Scientist: How does a nanobody grip a patch of a Bacillales short chain dehydrogenase where charged side chains surround small alanines and exposed backbone?

The target sequence is MNVQEKVAGKVVVITGGSSGIGKATAIELVKQGANVVINGRREEALAEAAREIDPTGEHVHSVAGDIADPETAGRVIAEGLARFGRIDTLINNAGVFLAKPFTDYSEADFASVMSINVAGFFHVTQSAVTEMLKQGSGHIVNITTSLVDQPIAGVPAVLASLTV

The starting nanobody is QVQLVESGGGLVQAGDSLRLSCAASGLTSGIDNMGWFRQAPGREREFVASIKVSDGKTYGTDSVKGRFAISRDNAKNTMYLQMNSLKPEDTAVYYCAAVVRLRTGGTKTYWGQGTQVTVSS

Structure prediction before any mutation:
């Protein structure tokens, strides 16, 4: 099966798409003929990433804001629909961890990390699944970390996927 | 910057028709797509329909398919939503949206203030 045929014309939302794995994924998807919606907190960095992803601007849409905010999560899905008419895949890539030993986490540090990461997943996934159910199709891909038993500052990701 | 003004909302009976308009003004030369969203009380904003400026391709949500038609007058930067066979569940504030290509290479979406549509049974 040709990868380009799998993704051509599809609409992929990527949270945290202004840098790193999210941006690299967006670049490859557009190369393969997909349309992407990216999100990130810093508007200027996001605009720069959008130009790298697709210099023509035809296949990329950017939504600035904190994805843990339900209003931002709603805008990501709404603007993707306005621009491309559907949402086929959500890649939950945005997240944060504190670069310090796990044994030094306070309860406040843990609450902050969990709040950001869980909210950044929940709100946008709820909105995306609502639309995918109307379409009768869709995929959710979650990028996760394997650092639970090996706290190493500044390293990682684990790809997991969920078909709706 | 782009300014969007919706008009044509009102109170109607089930089965009636309405035509919504969205006039775009200001920096309008970069609009790639325009669309309609709606928000009922206590619910999240919902996609209704959109139109791509360059080729007129349209999209619409299933719940309005066959009843609502989106169109655009290219010369006037005005988008229309023809709403036929209205149902009480179509009651909402209807928002116009425009996706604009920025000179910096990205895009931005602009929203109107909304127009109320109320469909009584």

Colleague: It must cover nonpolar surface while leaving polar groups with partners or water. Every structure and every gain, loss or tie here is a computational estimate, with nothing measured. Numbering is sequential along each chain, without an antibody scheme.

The nanobody's framework Phe37 and Phe47 lie against the target helix bearing Ala82, CDR1 meets Arg83 on that helix, and CDR3 reaches the target's Arg51, His61 and Glu79. Each variant is compared with the reference, the best design so far.

Scientist: What does Ser50Arg/Thr109Pro do to the starting design?

Colleague: It brings a large predicted loss. Ser50 in CDR2 rests on target Ala82, and Thr109 in CDR3 hydrogen-bonds to target Glu79. Arginine may crowd the first site, and proline lacks threonine's hydroxyl, but no reliable pose emerges to separate these effects.

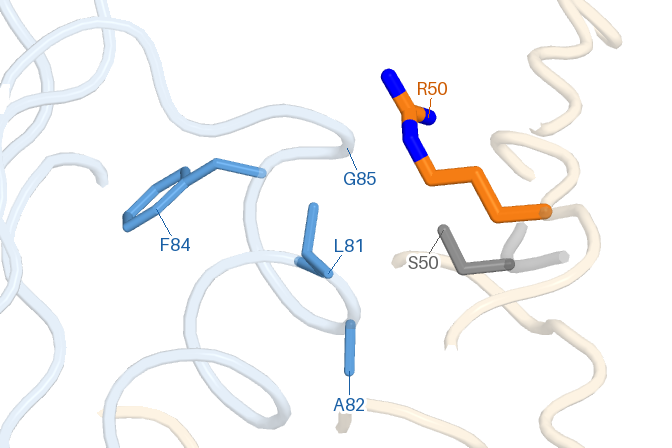
Ser50Arg near target Leu81, Ala82 and Phe84, with the old side chain gray, the new one orange and target residues blue. Dashes in these pictures mark polar contacts in a single prediction; the text counts only contacts that most of the models share.

Scientist: And Thr109Asn alone?

Colleague: It underperforms badly in silico, with no dependable pose. Asparagine can also hydrogen-bond, so threonine's shape, which lets it both bond to and pack against target Glu79, probably matters.

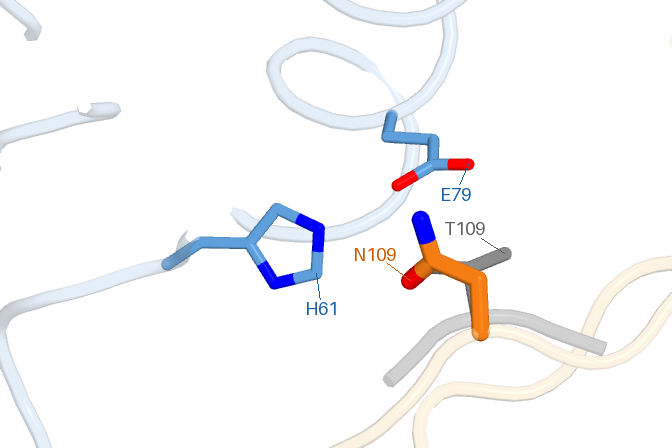
Thr109Asn, laid onto the earlier design's pose, near target His61 and Glu79.

Scientist: What about Lys52Asn/Thr104Glu?

Colleague: That variant is far inferior by the score, and its placement is uncertain. CDR2's Lys52 only grazes target Glu58, while CDR3's Thr104 bonds through its backbone to target Arg51. The pair makes the binder more negative near an acidic residue, though neither mutation can be singled out.

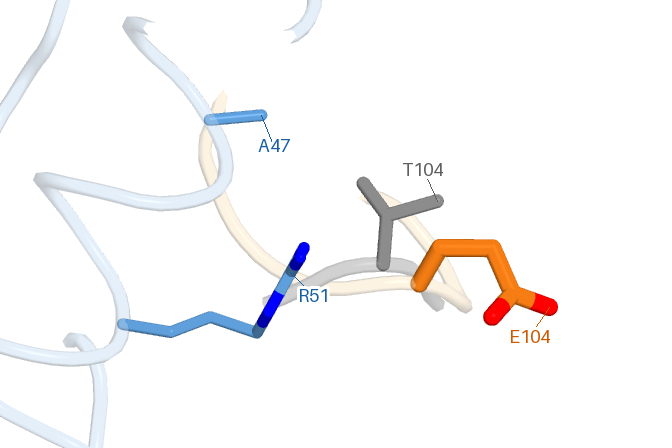
Thr104Glu, laid onto the earlier design's pose, near target Ala47 and Arg51.

Scientist: How does Asp32Leu fare in CDR1?

Colleague: It gives a large predicted gain and becomes the reference. A salt bridge with target Arg83 gives way to packing against it. The binder's Asn33 loses its bond to that side chain, but the binder's Arg101 no longer sits near its like charge. That relief may contribute, so the benefit could depend on the neighbors.

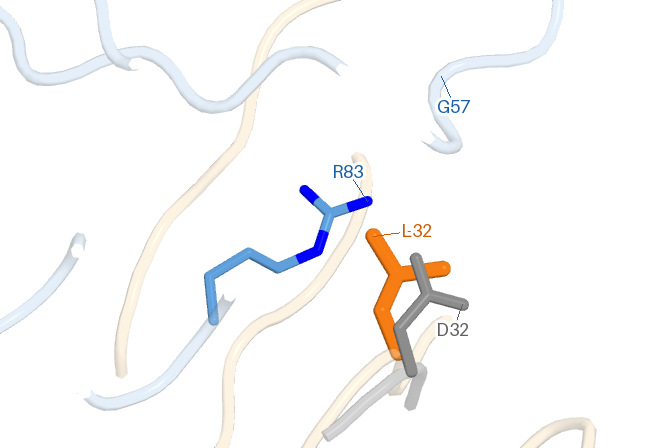
Asp32Leu beside target Gly57 and Arg83.

Scientist: And Asn33Arg next door?

Colleague: This is expected to be a much weaker binder. Asn33 bonds to the backbone of target Ala82 and Arg83 and packs on the latter. Arginine yields no trustworthy pose, perhaps because a long cation fits poorly there with the present neighbors.

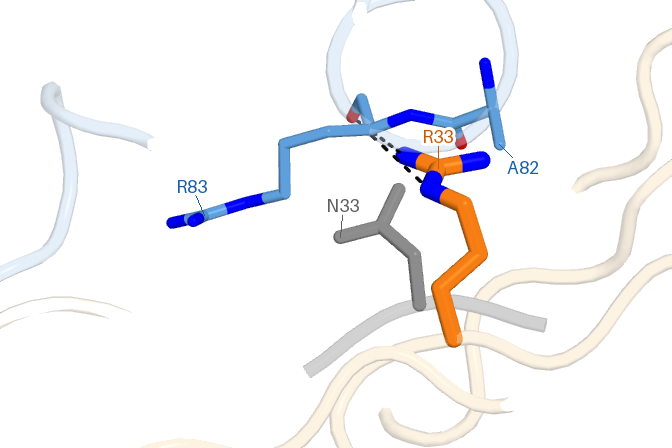
Asn33Arg beside target Ala82 and Arg83.

Scientist: What happens with Tyr59Asn/Thr104Val?

Colleague: The prediction is essentially unchanged, so the reference stays. In CDR2, Asn59 keeps tyrosine's contact with target Gly85 but loses Phe84. Val104 retains the backbone bond to target Arg51, which needs no hydroxyl. The binder's Ser50 and Val99 lose contacts, while its Thr109 gains a bond to target His61, possibly compensating.

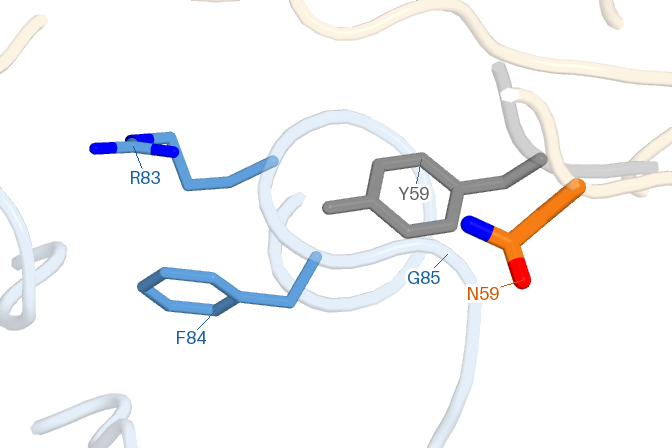
Tyr59Asn beside target Arg83, Phe84 and Gly85.

Scientist: What of Lys52Leu?

Colleague: The predicted loss is large, and no convincing pose remains. In this reference, Lys52 forms a salt bridge with target Glu58. Leucine cannot replace that pairing, which suggests the positive charge is useful.

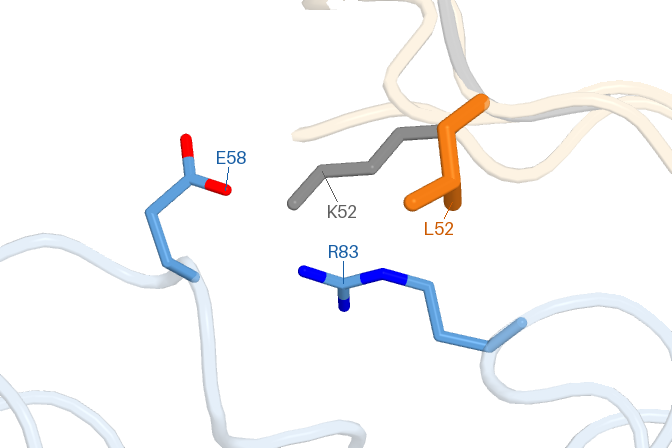
Lys52Leu, laid onto the earlier design's pose, near target Glu58 and Arg83.

Scientist: How does Leu32Tyr compare?

Colleague: It ties in silico, and leucine stays. Tyrosine still packs on target Arg83 and reaches target Gly57, bonding to its backbone. Meanwhile, the binder's Arg101 loses its bond to the backbone of target Thr56, so the changes may cancel.

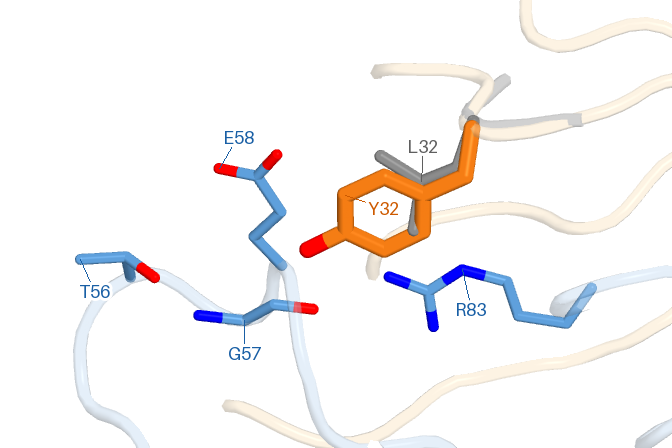
Leu32Tyr among target Thr56, Gly57, Glu58 and Arg83.

Scientist: And Ser50Ala/Gly105Leu?

Colleague: By the score, it is inferior. Ala50 still touches target Ala82 but lacks the hydroxyl that bonded to its backbone. In CDR3, Leu105 packs on target Arg51, which glycine hardly reached, while Val99 and Thr107 lose contacts with the target's His61 and Ser62. Either the missing hydroxyl or a disturbed loop could be responsible.

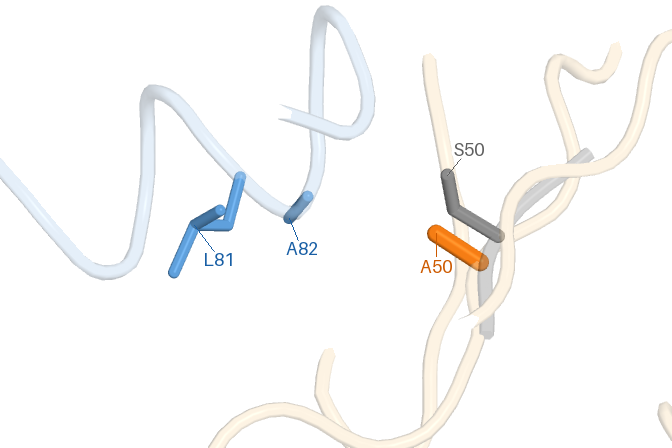
Ser50Ala beside target Leu81 and Ala82.

Scientist: What does Lys52His/Tyr59Arg do?

Colleague: It falls far short in silico, without a credible pose. Mostly neutral histidine is a poor substitute in the salt bridge to target Glu58, and arginine replaces the ring lying on target Phe84 and Gly85. The result fits a need for Lys52 without isolating it.

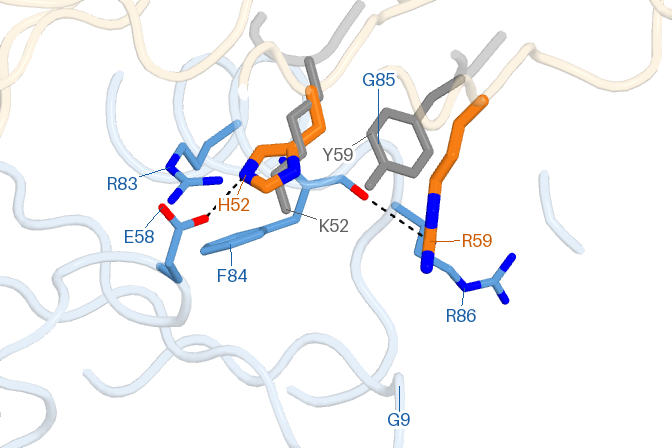
Tyr59Arg/Lys52His near target Glu58, Arg83, Phe84 and Gly85.

Scientist: What about Asn33Arg/Val99Ile?

Colleague: This pair outperforms the reference in silico and replaces it. Arg33 packs on target Arg83 and keeps the bond to Ala82's backbone. In CDR3, Ile99 retains valine's contacts with target His61 and Arg83 and adds Ala82. Framework Glu44 gains a bond to target Ser127, while the binder's Leu32 eases off Arg83.

Asn33Arg alone was a large predicted loss, so isoleucine changes how it is tolerated, perhaps by filling space against the helix. Val99Ile alone is untested.

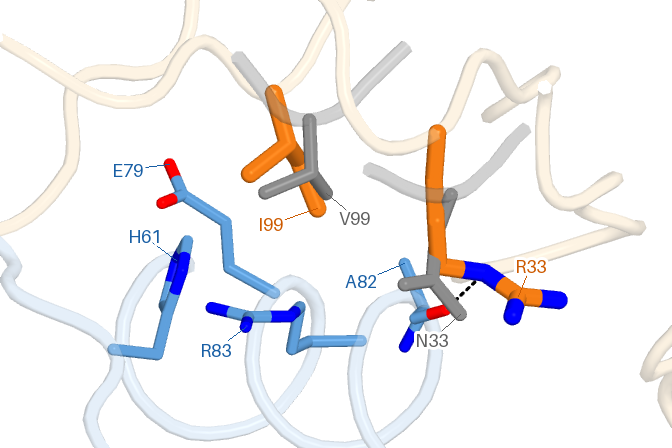
Val99Ile/Asn33Arg near target His61, Glu79, Ala82 and Arg83.

Scientist: How does Gly106Leu/Thr107Tyr do in CDR3?

Colleague: A much weaker binder is expected. Leu106 reaches target Glu43, Leu46 and Ala47. Tyr107 trades threonine's bonds to target His61 and Ser62 for bonds to Gly57, Val60 and Arg83. However, the binder's Lys108 loses its salt bridge to target Glu43, and framework Phe47 and Trp111 lose some packing. The added bulk may displace useful contacts.

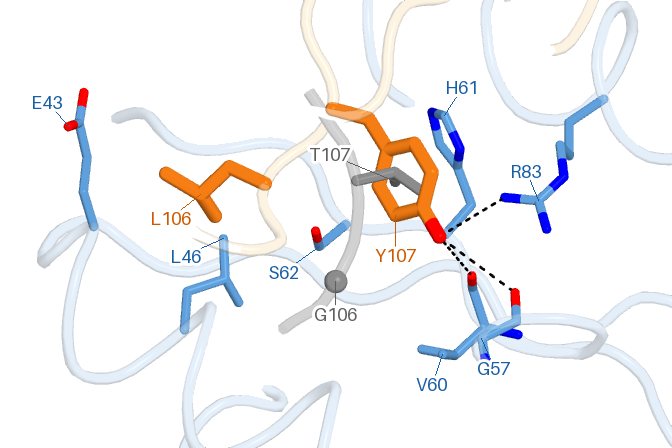
Thr107Tyr/Gly106Leu near target Glu43, Leu46, His61, Ser62 and Arg83.

Scientist: And the reversion Leu32Asp?

Colleague: There is no real predicted change, so leucine is kept. It now scarcely touches target Arg83, whereas aspartate restores the salt bridge. The binder's Lys52 regains its pairing with target Glu58, but Lys108 loses its own with target Glu43. Leucine's earlier advantage apparently depends on the surrounding sequence.

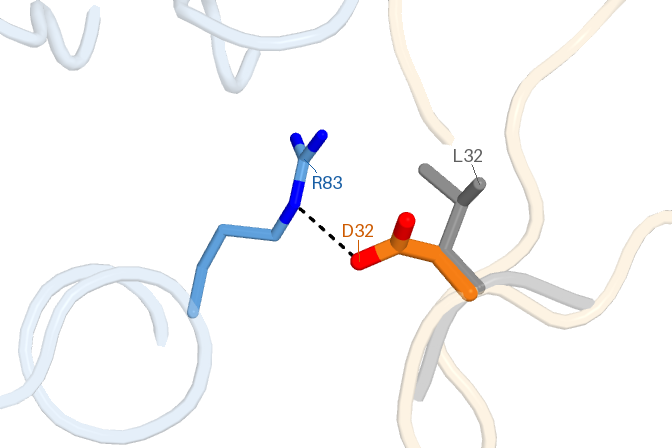
Leu32Asp beside target Arg83.

Scientist: What comes of Ser50Thr/Ile99Leu?

Colleague: A large predicted loss, with no settled pose. Both original residues touch target Ala82. An added methyl at one position and shifted branching at the other look conservative, but either might spoil a close fit.

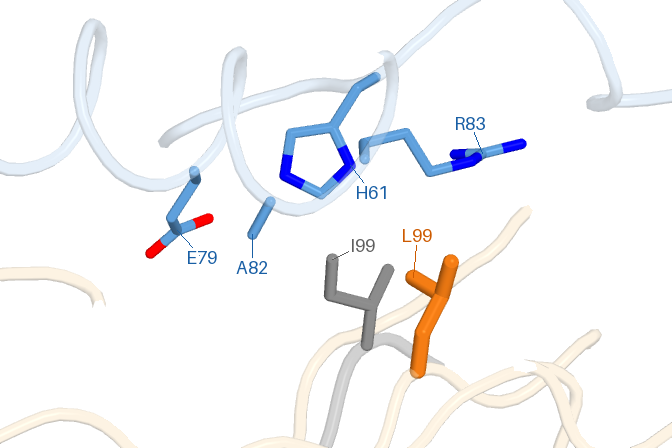
Ile99Leu near target His61, Glu79, Ala82 and Arg83.

Scientist: And Arg101Glu/Thr104Asp?

Colleague: It is heavily inferior by the score and cannot be placed reliably. Glutamate cannot donate the bond that Arg101 makes to target Thr56's backbone. The new acids may also be repelled by target Glu58, though their separate effects are unknown.

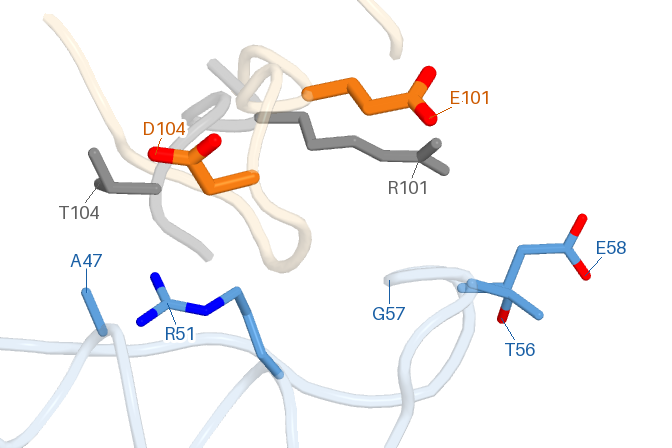
Thr104Asp/Arg101Glu near target Arg51, Thr56 and Glu58.

Scientist: What about Gly105Leu/Thr107Ser?

Colleague: That underperforms by a wide margin in silico. Leu105 extends to target Glu43, Leu46 and Ala47, and Ser107 bonds along the target strand from Val60 to Ser62 and to Arg83. Yet the binder's Ser50, Tyr59 and Ile99 lose packing on target Ala82, Arg83 and His61, respectively. The loop may gain its contacts at the center's expense.

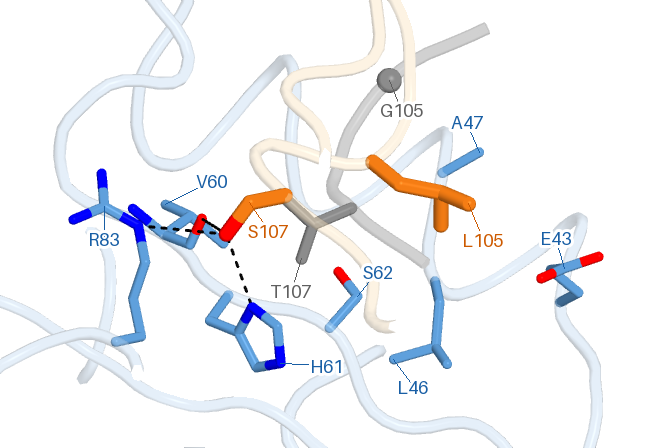
Thr107Ser/Gly105Leu near target Glu43, Ala47, Val60, His61 and Ser62.

Scientist: How does Ile99Gln fare?

Colleague: It is expected to be a weaker binder. Glutamine keeps the contacts with target His61, Ala82 and Arg83 and adds bonds to the backbone of Glu79 and Arg83. The contacts alone don't explain the loss; burying a polar amide may cost more than those bonds repay.

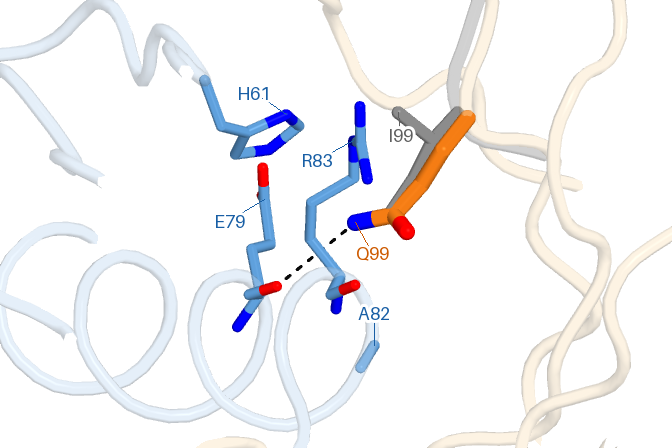
Ile99Gln among target His61, Glu79, Ala82 and Arg83.

Scientist: And Leu32Glu/Thr107His?

Colleague: That is a predicted loss. Glu32 forms a salt bridge with target Arg83, and His107 also bonds to that arginine but gives up threonine's bond to target His61. The binder's Ile99 slips off target Ala82. Since aspartate is tolerated at position 32, histidine is the likelier cause, though that is unproven.

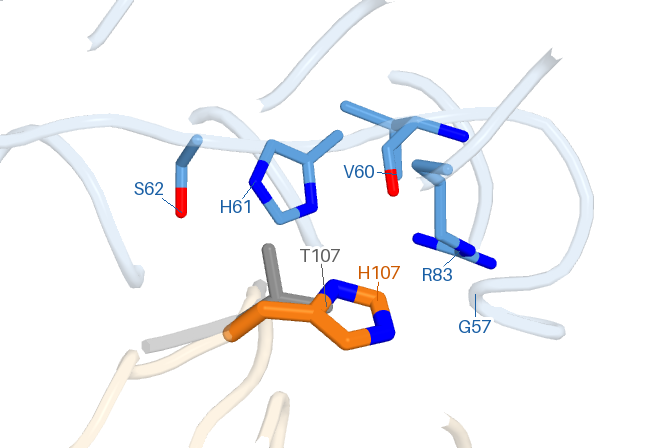
Thr107His near target Val60, His61, Ser62 and Arg83.

Scientist: Which design comes out best overall?

Colleague: The one carrying Asp32Leu/Asn33Arg/Val99Ile, a large predicted gain over the start, with a confidently modelled interface.

Its sequence is QVQLVESGGGLVQAGDSLRLSCAASGLTSGILRMGWFRQAPGREREFVASIKVSDGKTYGTDSVKGRFAISRDNAKNTMYLQMNSLKPEDTAVYYCAAIVRLRTGGTKTYWGQGTQVTVSS

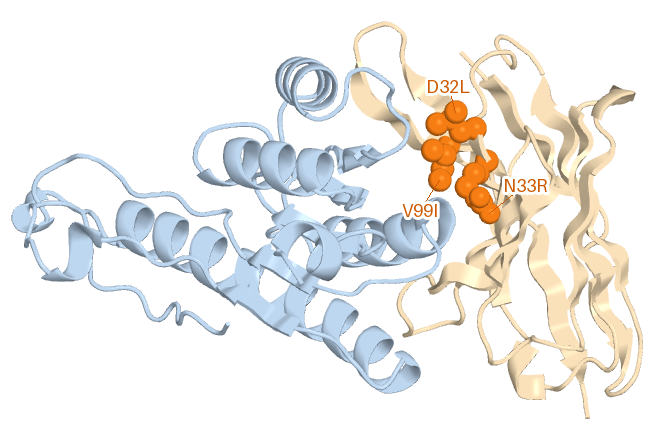
The final complex, with the target pale blue, the binder pale orange and side chains that differ from the start as orange spheres.

Scientist: So what does this target want from a binder?

Colleague: The predictions favor close packing around target Ala82, supplied by the binder's Phe37, Phe47, a small hydroxyl-bearing Ser50 and a branched, nonpolar Ile99. Arg33 suits the site when Ile99 accompanies it. Around that center, they favor keeping Thr107 against target His61 and Ser62, Thr109 against target Glu79, and Arg101 at target Thr56's backbone. Lys52 also seems worth keeping, although its salt bridge to target Glu58 comes and goes. Binder positions 32, 59 and 104 allow some variation, depending on context.

They disfavor a polar residue at binder position 99 and, judging from paired mutations, bulk at 105 to 107 or acids at 101 and 104. Extra contacts offer no predicted benefit when they come with looser packing on the target's central helix.